# Substitutions in a minibinder designed against head completion protein gp16

The target is head completion protein gp16 from unclassified Caudoviricetes.

Target sequence: MYEEFPDVITFQSYVEQSNGEGGKTYKWVDEFTAAAHVQPISQEEYYKAQQLQTPIGYNIYTPYDDRIDKKMRVIYRGKIVTFIGDPVDLSGLQEITRIKGKEDGAYVG

Starting minibinder sequence: DEERENRIRMARFMKNFIKRQWERLKREGISDEDEIEERIRRMLLEYFPDEPPDEIEKTLKEKVKVLRSQ

Computed backbone of the complex, before any changes:
């Protein structure tokens, strides 16, 4: 089972923080880590995105966890990956969730 | 290379998914193995929309061949 999920990802939530002076700041905080299988959506798009320094799309497969929420983001190998749409319960039996995500890498060029 | 490794990892992942669904459907009382295979084909196409359909079919046939022989 866990051999299928060789990658490690961290789910983060966006949390409002008050400094007590009436200002608002927001911070991403770690919620939990999980084993995952992270796959680029296609190899052709993967190479194209790297050459153009545009966001890479991923399919992330991870054991079912009811804490997963599309408002979170994922940290994978130091990269920020944001959800595209709702997580999908692959079998409907709460075993494996697929998360389609997009790397936040467009700011470099 | 990385592309080859990703394809191998994905094929292995799909084969494990196929096995789990095969065993579940048999436990639920479906004895028609052609019906089981067809249900799994539909799941794979729905749940892995970014995988090439011919790779999905190849993987399904390879794994089902093993499962039918058990």
């Amino acid at each position: 089972m866990y051999e299928e999920f060789p990658d490690v990802i961290t789910f983060q939530s966006y949390v409002e923080q008050s400094n007590g002076e009436g200002g608002k700041t927001y911070k991403w905080v770690d919620e939990f880590t999980a084993a995952a299988h992270v796959q680029p959506i296609s190899q052709e798009e993967y190479y194209k995105a790297q050459q153009l320094q545009t966001p890479i799309g991923y399919n992330i497969y991870t054991p079912y966890d009811d804490r997963i929420d599309k408002k979170m983001r994922v940290i994978y190998r130091g990269k920020i990956v944001t959800f595209i749409g709702d997580p999908v319960d692959l079998s409907g039996l709460q075993e494996i969730t697929r998360i389609k995500g997009k790397e936040d890498g467009a700011y470099v060029g | 290379d990385e592309e080859r490794e990703n394809r191998i990892r994905m094929a292995r992942f799909m084969k494990n998914f196929i096995k789990r669904q095969w065993e579940r459907l048999k436990r639920e009382g479906i004895s028609d193995e052609d019906e089981i295979e067809e249900r799994i084909r539909r799941m794979l196409l729905e749940y892995f929309p970014d995988e090439p359909p011919d790779e999905i079919e190849k993987t399904l046939k390879e794994k089902v061949k093993v499962l039918r022989s058990q």

All structures and changes in binding described here are computed from modelled interfaces rather than measured.

## 1. Arg7 to Glu

If we change Arg7 to Glu in the binder's first helix, we see steady predicted binding. The arginine has no persistent partner, and the glutamate only grazes target Gln43, while binder Asn6 gains a contact with target Pro40. Position 7 probably engages the target too little for this charge reversal to matter. The starting design remains the incumbent.

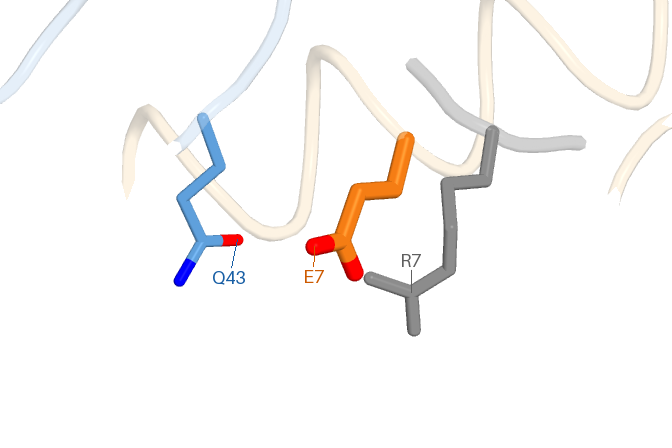
Arg7 to Glu beside target Gln43, with the old side chain in gray, the new one in orange and the target in blue. In every panel, a dashed line is a polar contact in that particular model; only those that persist from model to model count as bonds in the text.

## 2. Arg9 to Asp, Arg24 to Tyr and Tyr47 to Trp

Benchmarked against the incumbent, the variant with Arg9 to Asp, Arg24 to Tyr and Tyr47 to Trp ranks lower for predicted binding. In the first helix, Arg9 forms a salt bridge with target Asp7 and lies against His37, while Arg24 rests on target Leu93. Binder Tyr47, in the second helix, meets target Leu90 and Ser91, and its backbone hydrogen-bonds to Arg98.

The variant cannot be placed reliably, so its contacts are unknown. An aspartate facing target Asp7 could turn attraction into repulsion, but either new ring might also fit poorly. The incumbent stays.

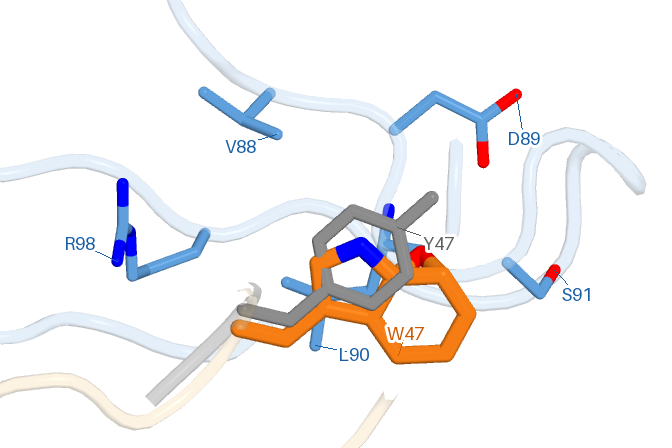
Binder Tyr47 to Trp, with target Val88, Asp89, Leu90, Ser91 and Arg98.

## 3. Glu2 to Arg, Asn6 to Asp and Met10 to Gln

It seems that the variant with Glu2 to Arg, Asn6 to Asp and Met10 to Gln, all in the first helix, binds more strongly than the incumbent in the model. Glu2 brushes target Tyr46, whereas Arg2 has no stable partner. Asn6 bonds through its backbone to target Gln39, and Asp6 instead leans on Pro40. Met10 lies against target Gln39 and Tyr61; Gln10 keeps the former contact and adds a hydrogen bond to His37.

In the second helix, binder Glu46 gains hydrogen bonds to the side chain and backbone of target Ser91, and binder Tyr47 switches its backbone bond from target Arg98 to Tyr61. An amide may suit the polar surface around His37 better than methionine, although no substitution can be credited alone. All three are carried forward in the new incumbent.

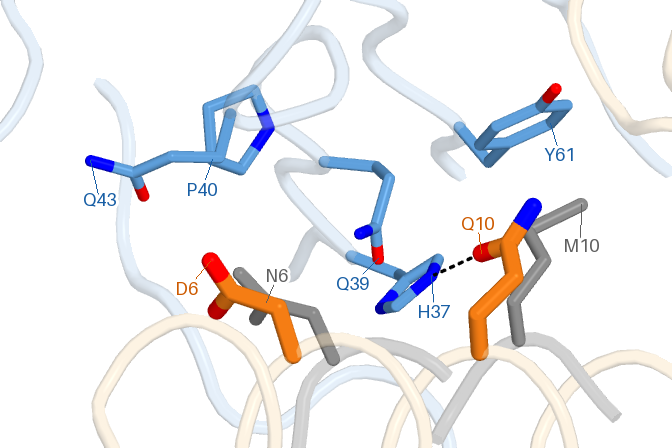
Met10 to Gln and Asn6 to Asp, with target His37, Gln39, Pro40, Gln43 and Tyr61.

## 4. Asp6 to Met, Tyr47 to Pro and Phe48 to His

If we introduce Asp6 to Met, Tyr47 to Pro and Phe48 to His, the model gives looser binding. In the incumbent, Asp6 touches target Pro40, and binder Tyr47 hydrogen-bonds to target Tyr61 and the backbone of Leu90. Phe48, in the loop after the second helix, sits against Tyr61.

The variant's position on the target is uncertain. Proline lacks a backbone amide hydrogen and could distort the helix end, while histidine offers Tyr61 a smaller, more polar ring. The cause is unresolved, and the variant is dropped.

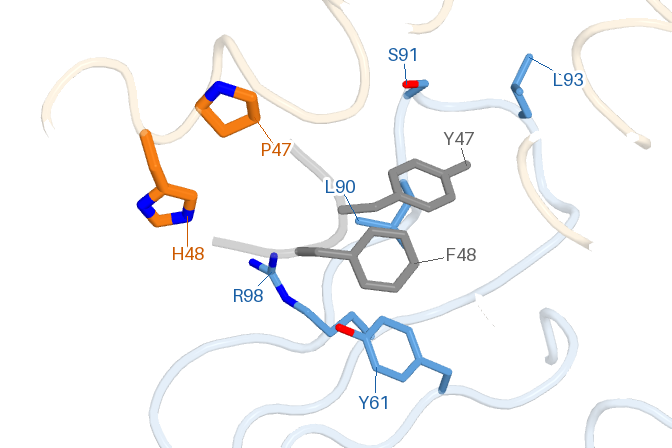
Binder Tyr47 to Pro and Phe48 to His, laid onto the earlier design's pose, with target Tyr61, Leu90, Ser91, Leu93 and Arg98.

## 5. Pro49 to Tyr

Compared with the incumbent, the Pro49 to Tyr variant ranks lower for predicted binding. Pro49 lies in the loop against target Arg98, and no dependable arrangement emerges for its replacement. Tyrosine can stack with arginine in principle, but here proline's compact shape, or its restraint on the backbone, may matter more. Proline is retained.

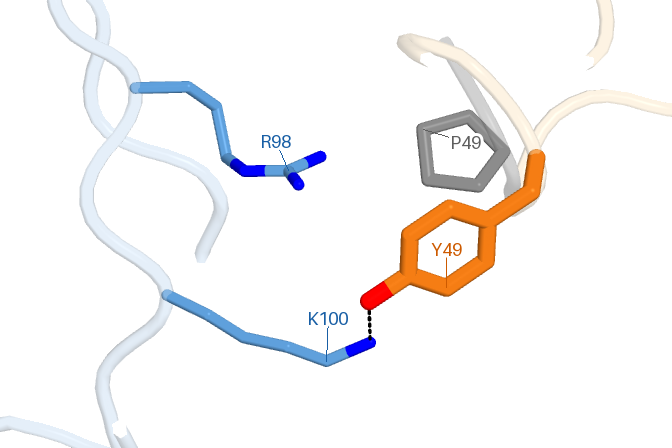
Pro49 to Tyr, with target Arg98 and Lys100.

## 6. Glu3 to Leu, Phe13 to Ile and Glu46 to Gln

The variant with Glu3 to Leu, Phe13 to Ile and Glu46 to Gln appears in the model to bind far less strongly than the incumbent. Glu3, early in the first helix, only skims target Gln43. Further along, Phe13 nestles among target Glu4, Phe5, His37 and Tyr61. Glu46 bonds to target Ser91 and, through its backbone, to Arg98.

With no trustworthy structure for the variant, we can only suggest that losing the ring at 13, the charge at 46, or both, contributes. None of the substitutions is kept.

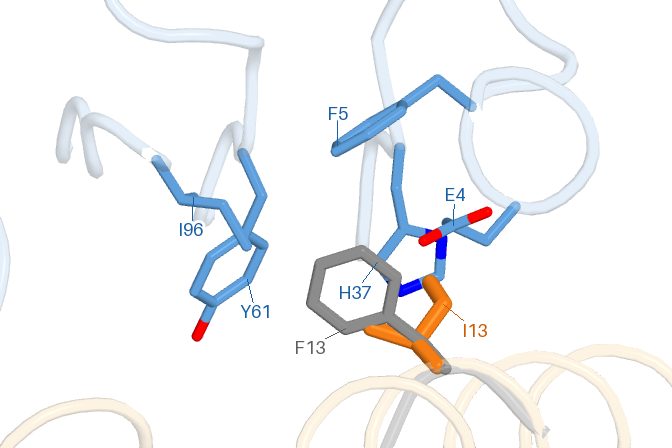
Phe13 to Ile, laid onto the earlier design's pose, with target Glu4, Phe5, His37, Tyr61 and Ile96.

## 7. Arg24 to Leu

If we change Arg24 to Leu in the first helix, we see looser predicted binding. Arg24 rests on target Leu93, which might seem a natural partner for leucine, yet the variant has no well-defined placement. Arginine's reach, or its charge near this acidic target, may be useful; the single contact does not explain the result. Arg24 stays.

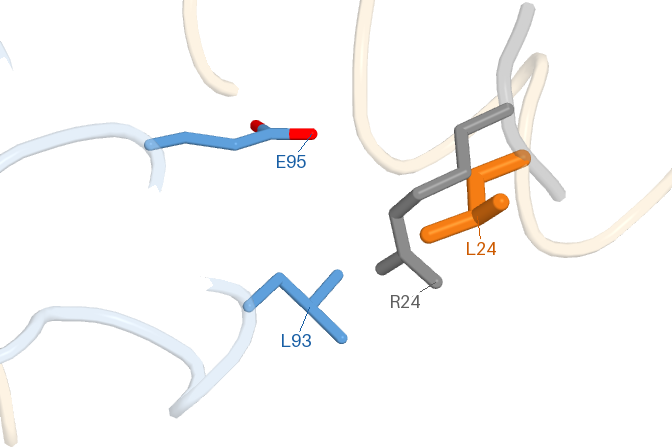
Arg24 to Leu, with target Leu93 and Glu95.

## 8. Gln21 to Phe, Glu46 to His and Phe48 to Gln

Benchmarked against the incumbent, the variant with Gln21 to Phe, Glu46 to His and Phe48 to Gln ranks lower for computed binding. Gln21, in the first helix, makes a hydrogen bond to target Glu95 that a phenyl ring cannot supply. The other substitutions remove the carboxylate bonded to target Ser91 and the ring beside Tyr61. Any of these could matter, and the modelled complex is too uncertain to distinguish them. The incumbent is unchanged.

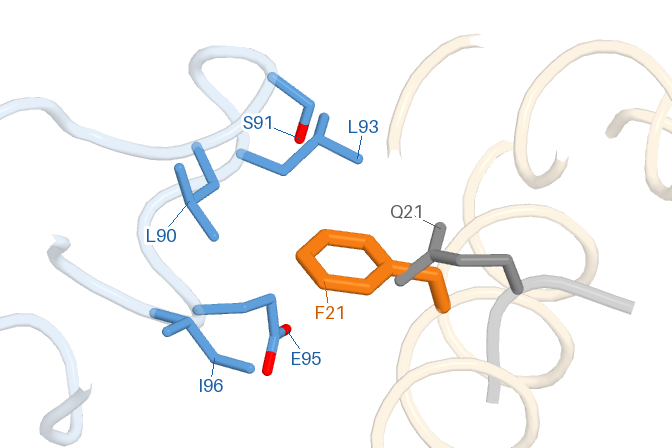
Gln21 to Phe, with target Leu90, Ser91, Leu93, Glu95 and Ile96.

## 9. Phe13 to Ile

It seems that the variant with Phe13 to Ile alone binds less strongly than the incumbent in the model. Although the isoleucine cannot be located with confidence, this trial isolates a position that trial 6 changed in combination. Isoleucine remains hydrophobic, but it is shorter, branched and less favorable in a helix. It probably cannot replace a flat ring among target Phe5, His37 and Tyr61. Phe13 is retained.

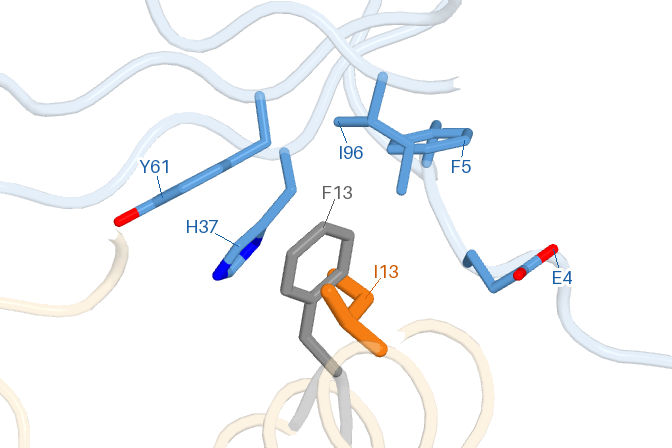
Phe13 to Ile, with target Glu4, Phe5, His37, Tyr61 and Ile96.

## 10. Phe13 to Asn, Gln21 to Arg and Glu46 to Thr

If we introduce Phe13 to Asn, Gln21 to Arg and Glu46 to Thr, predicted binding becomes much looser. Asparagine offers neither bulk nor aromatic character to the target patch around Phe5, and threonine may be too short to reach target Ser91. Arg21 could conceivably pair with target Glu95, but there is no reliable structure in which to check. The result agrees with a preference for Phe13 without isolating it, and the incumbent stands.

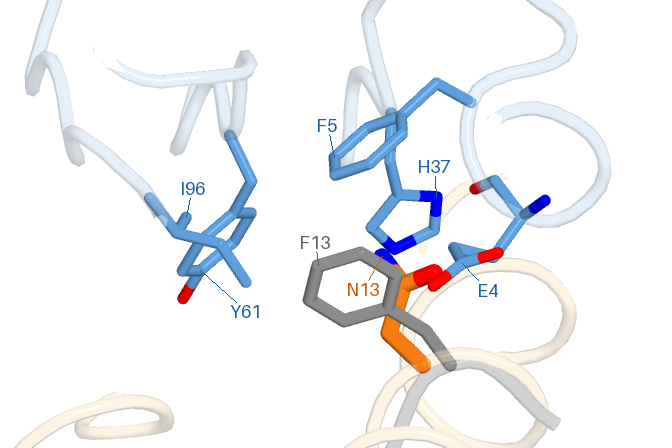
Phe13 to Asn, laid onto the earlier design's pose, with target Glu4, Phe5, His37, Tyr61 and Ile96.

## 11. Arg20 to Gln, Met43 to His and Phe48 to Ile

Set against the incumbent, the variant with Arg20 to Gln, Met43 to His and Phe48 to Ile ranks far lower for predicted binding. Arg20, in the first helix, forms a salt bridge with target Glu4 that neutral glutamine cannot reproduce. Met43, in the second, lightly touches target Ser91 and Leu93, and Phe48 supplies the ring against Tyr61. The new contacts are unresolved, though losing both a charge pair and an aromatic contact is a plausible cause. The variant is discarded.

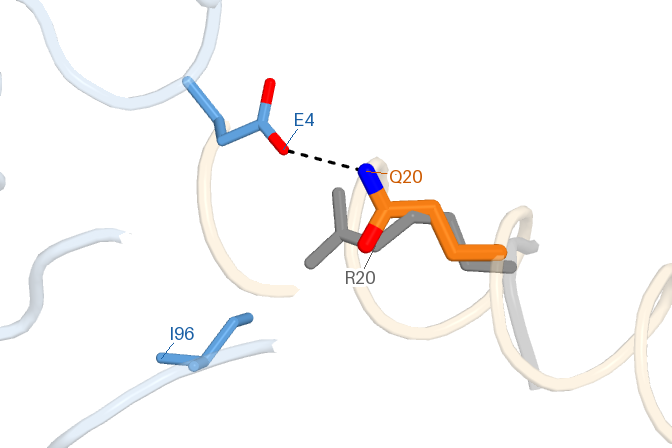
Arg20 to Gln, with target Glu4 and Ile96.

## 12. Tyr47 to Asp

The variant with binder Tyr47 to Asp appears in the model to bind far more strongly than the incumbent. The tyrosine lies against target Leu90, bonding to that residue's backbone and, through its own backbone, to Tyr61. The aspartate touches both Leu90 and Ser91, hydrogen-bonds to the side chain and backbone of Ser91, and makes a backbone bond to target Arg98. Binder Glu46 gives up its own Ser91 bonds.

The first helix also gains contacts: Arg7 with target Gln43, Phe13 with Ile96 and Phe17 with Leu90. A short carboxylate seems well matched to the donors of the Ser91 loop, and removing the bulky ring may let the helix settle closer. This single substitution is carried forward in the new incumbent.

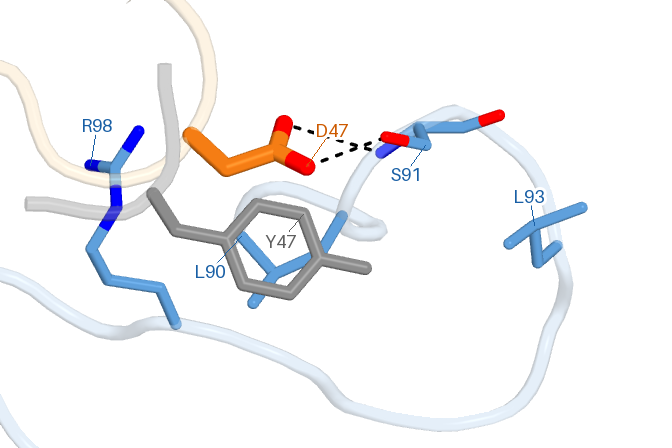
Binder Tyr47 to Asp, with target Leu90, Ser91, Leu93 and Arg98.

## 13. Glu3 to Leu, Arg9 to Tyr and Phe48 to Trp

If we introduce Glu3 to Leu, Arg9 to Tyr and Phe48 to Trp, we see much looser predicted binding. Glu3 now touches target Gln43 and hydrogen-bonds to target Tyr47; leucine contacts both and adds Tyr46, but loses the bond. Tyr9 lies against target Pro6 and His37 in place of the salt bridge to Asp7. Trp48 keeps the contact with target Tyr61, adds a hydrogen bond to it and reaches Leu90.

Elsewhere, binder Arg20 gains a salt bridge to target Glu95, while Phe17 leaves Leu90. The added contacts apparently fail to offset the lost ones, and the incumbent stays.

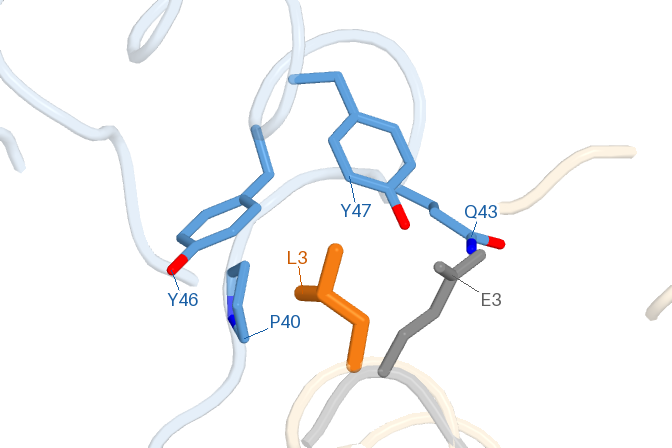
Glu3 to Leu, with target Pro40, Gln43, Tyr46 and Tyr47.

## 14. Phe13 to Leu, Phe48 to Trp and Pro49 to Lys

Benchmarked against the incumbent, the variant with Phe13 to Leu, Phe48 to Trp and Pro49 to Lys ranks far lower for computed binding. No convincing complex is obtained. Leucine removes the ring from the target's Phe5 patch, tryptophan adds bulk beside Tyr61, and lysine puts a positive charge near Arg98. Positions 13 and 49 have each proved sensitive alone, but their shares here are unknown. Nothing is carried forward.

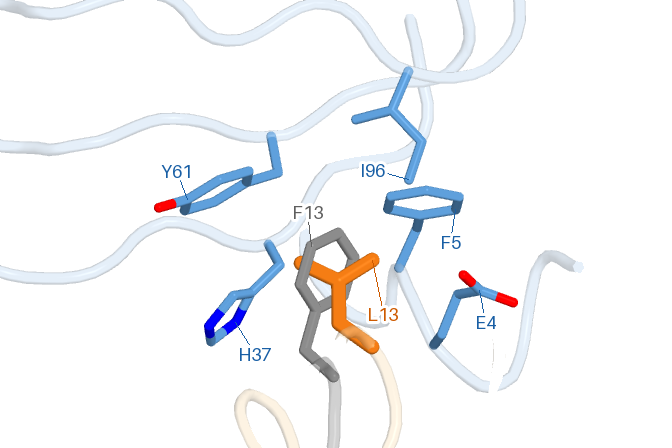
Phe13 to Leu, with target Glu4, Phe5, His37, Tyr61 and Ile96.

## 15. Asp6 to Asn, Gln10 to Met and Met43 to Leu

It seems that the variant with Asp6 to Asn, Gln10 to Met and Met43 to Leu binds less strongly than the incumbent in the model. The first two substitutions restore starting residues. Asn6 keeps the backbone bond that Asp6 now makes to target Gln39, and exchanges the Pro40 contact for a hydrogen bond to Gln43. Met10 regains target Tyr61 but loses the bond to His37. Leu43 grazes only target Ser91, and binder Phe48 picks up Leu90.

Together with trial 3, this supports the pairing of Asp6 and Gln10, although Leu43 may contribute to the decline. The incumbent is kept.

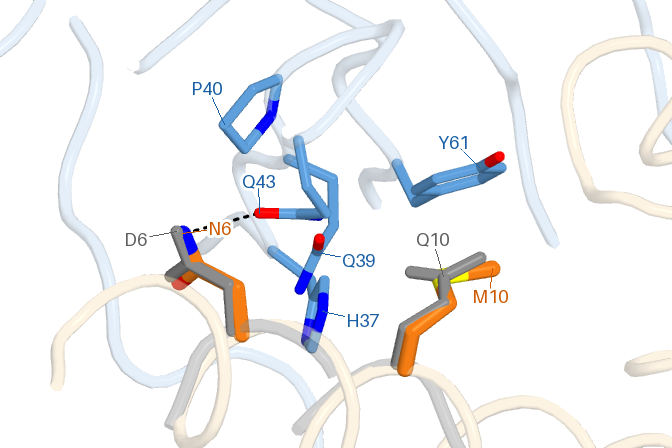
Asp6 to Asn and Gln10 to Met, with target His37, Gln39, Pro40, Gln43 and Tyr61.

## 16. Phe13 to Ile

If we change Phe13 to Ile with Asp47 in place, predicted binding becomes much looser. Phe13 now contacts target Ile96 as well as Glu4, Phe5, His37 and Tyr61, and the isoleucine variant again lacks a credible placement. The penalty exceeds that in trial 9, perhaps because a more fully engaged ring leaves more to lose. Phe13 remains.

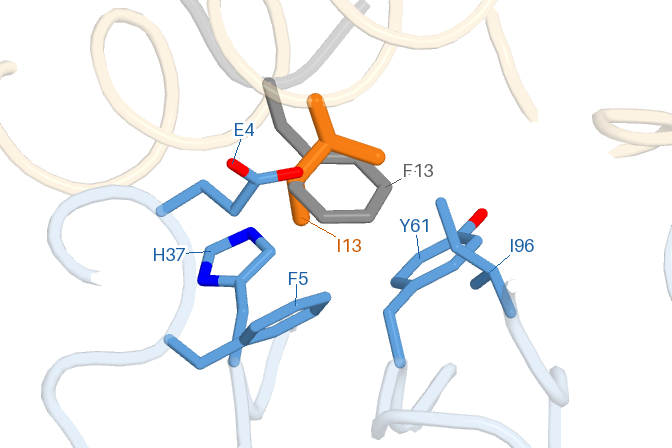
Phe13 to Ile among target Glu4, Phe5, His37, Tyr61 and Ile96.

## The resulting design and the preferences of gp16

The best design is that of trial 12, carrying Glu2 to Arg, Asn6 to Asp, Met10 to Gln and Tyr47 to Asp. Its interface is modelled with confidence, and its predicted binding is far better than that of the starting design.

Final minibinder sequence: DREREDRIRQARFMKNFIKRQWERLKREGISDEDEIEERIRRMLLEDFPDEPPDEIEKTLKEKVKVLRSQ

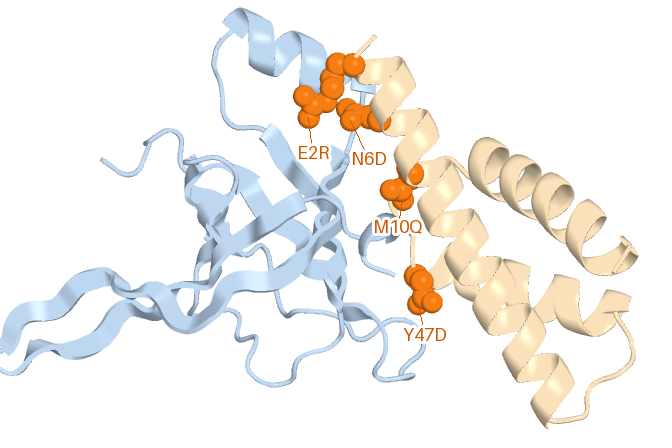
The final complex, with the target in pale blue, the binder in pale orange and side chains that differ from the start as orange spheres.

The predictions most clearly favor phenylalanine at binder position 13, against the target patch around Phe5, His37, Tyr61 and Ile96, and aspartate at 47, bonded to target Ser91. Single substitutions also support Arg24 beside target Leu93 and Pro49 beside Arg98.

Combined substitutions give weaker support to Asp6 near target Gln39 and Pro40, Gln10 bonded to His37, Phe48 against Tyr61, and Arg9 and Arg20 paired with Asp7 and Glu4. Binder Asp50 bonds to target Asn59 and Lys100 but is never varied. Arg2 lies near the like charge of target Arg77, so its presence is no evidence of benefit.

The predictions argue against smaller, nonaromatic residues at 13, a bulky ring at 47, and giving up salt bridges or hydrogen bonds for extra hydrophobic contact. They favor a binder that meets the aromatic patch of gp16 with a ring and its polar surroundings with well-matched charges and hydrogen bonds.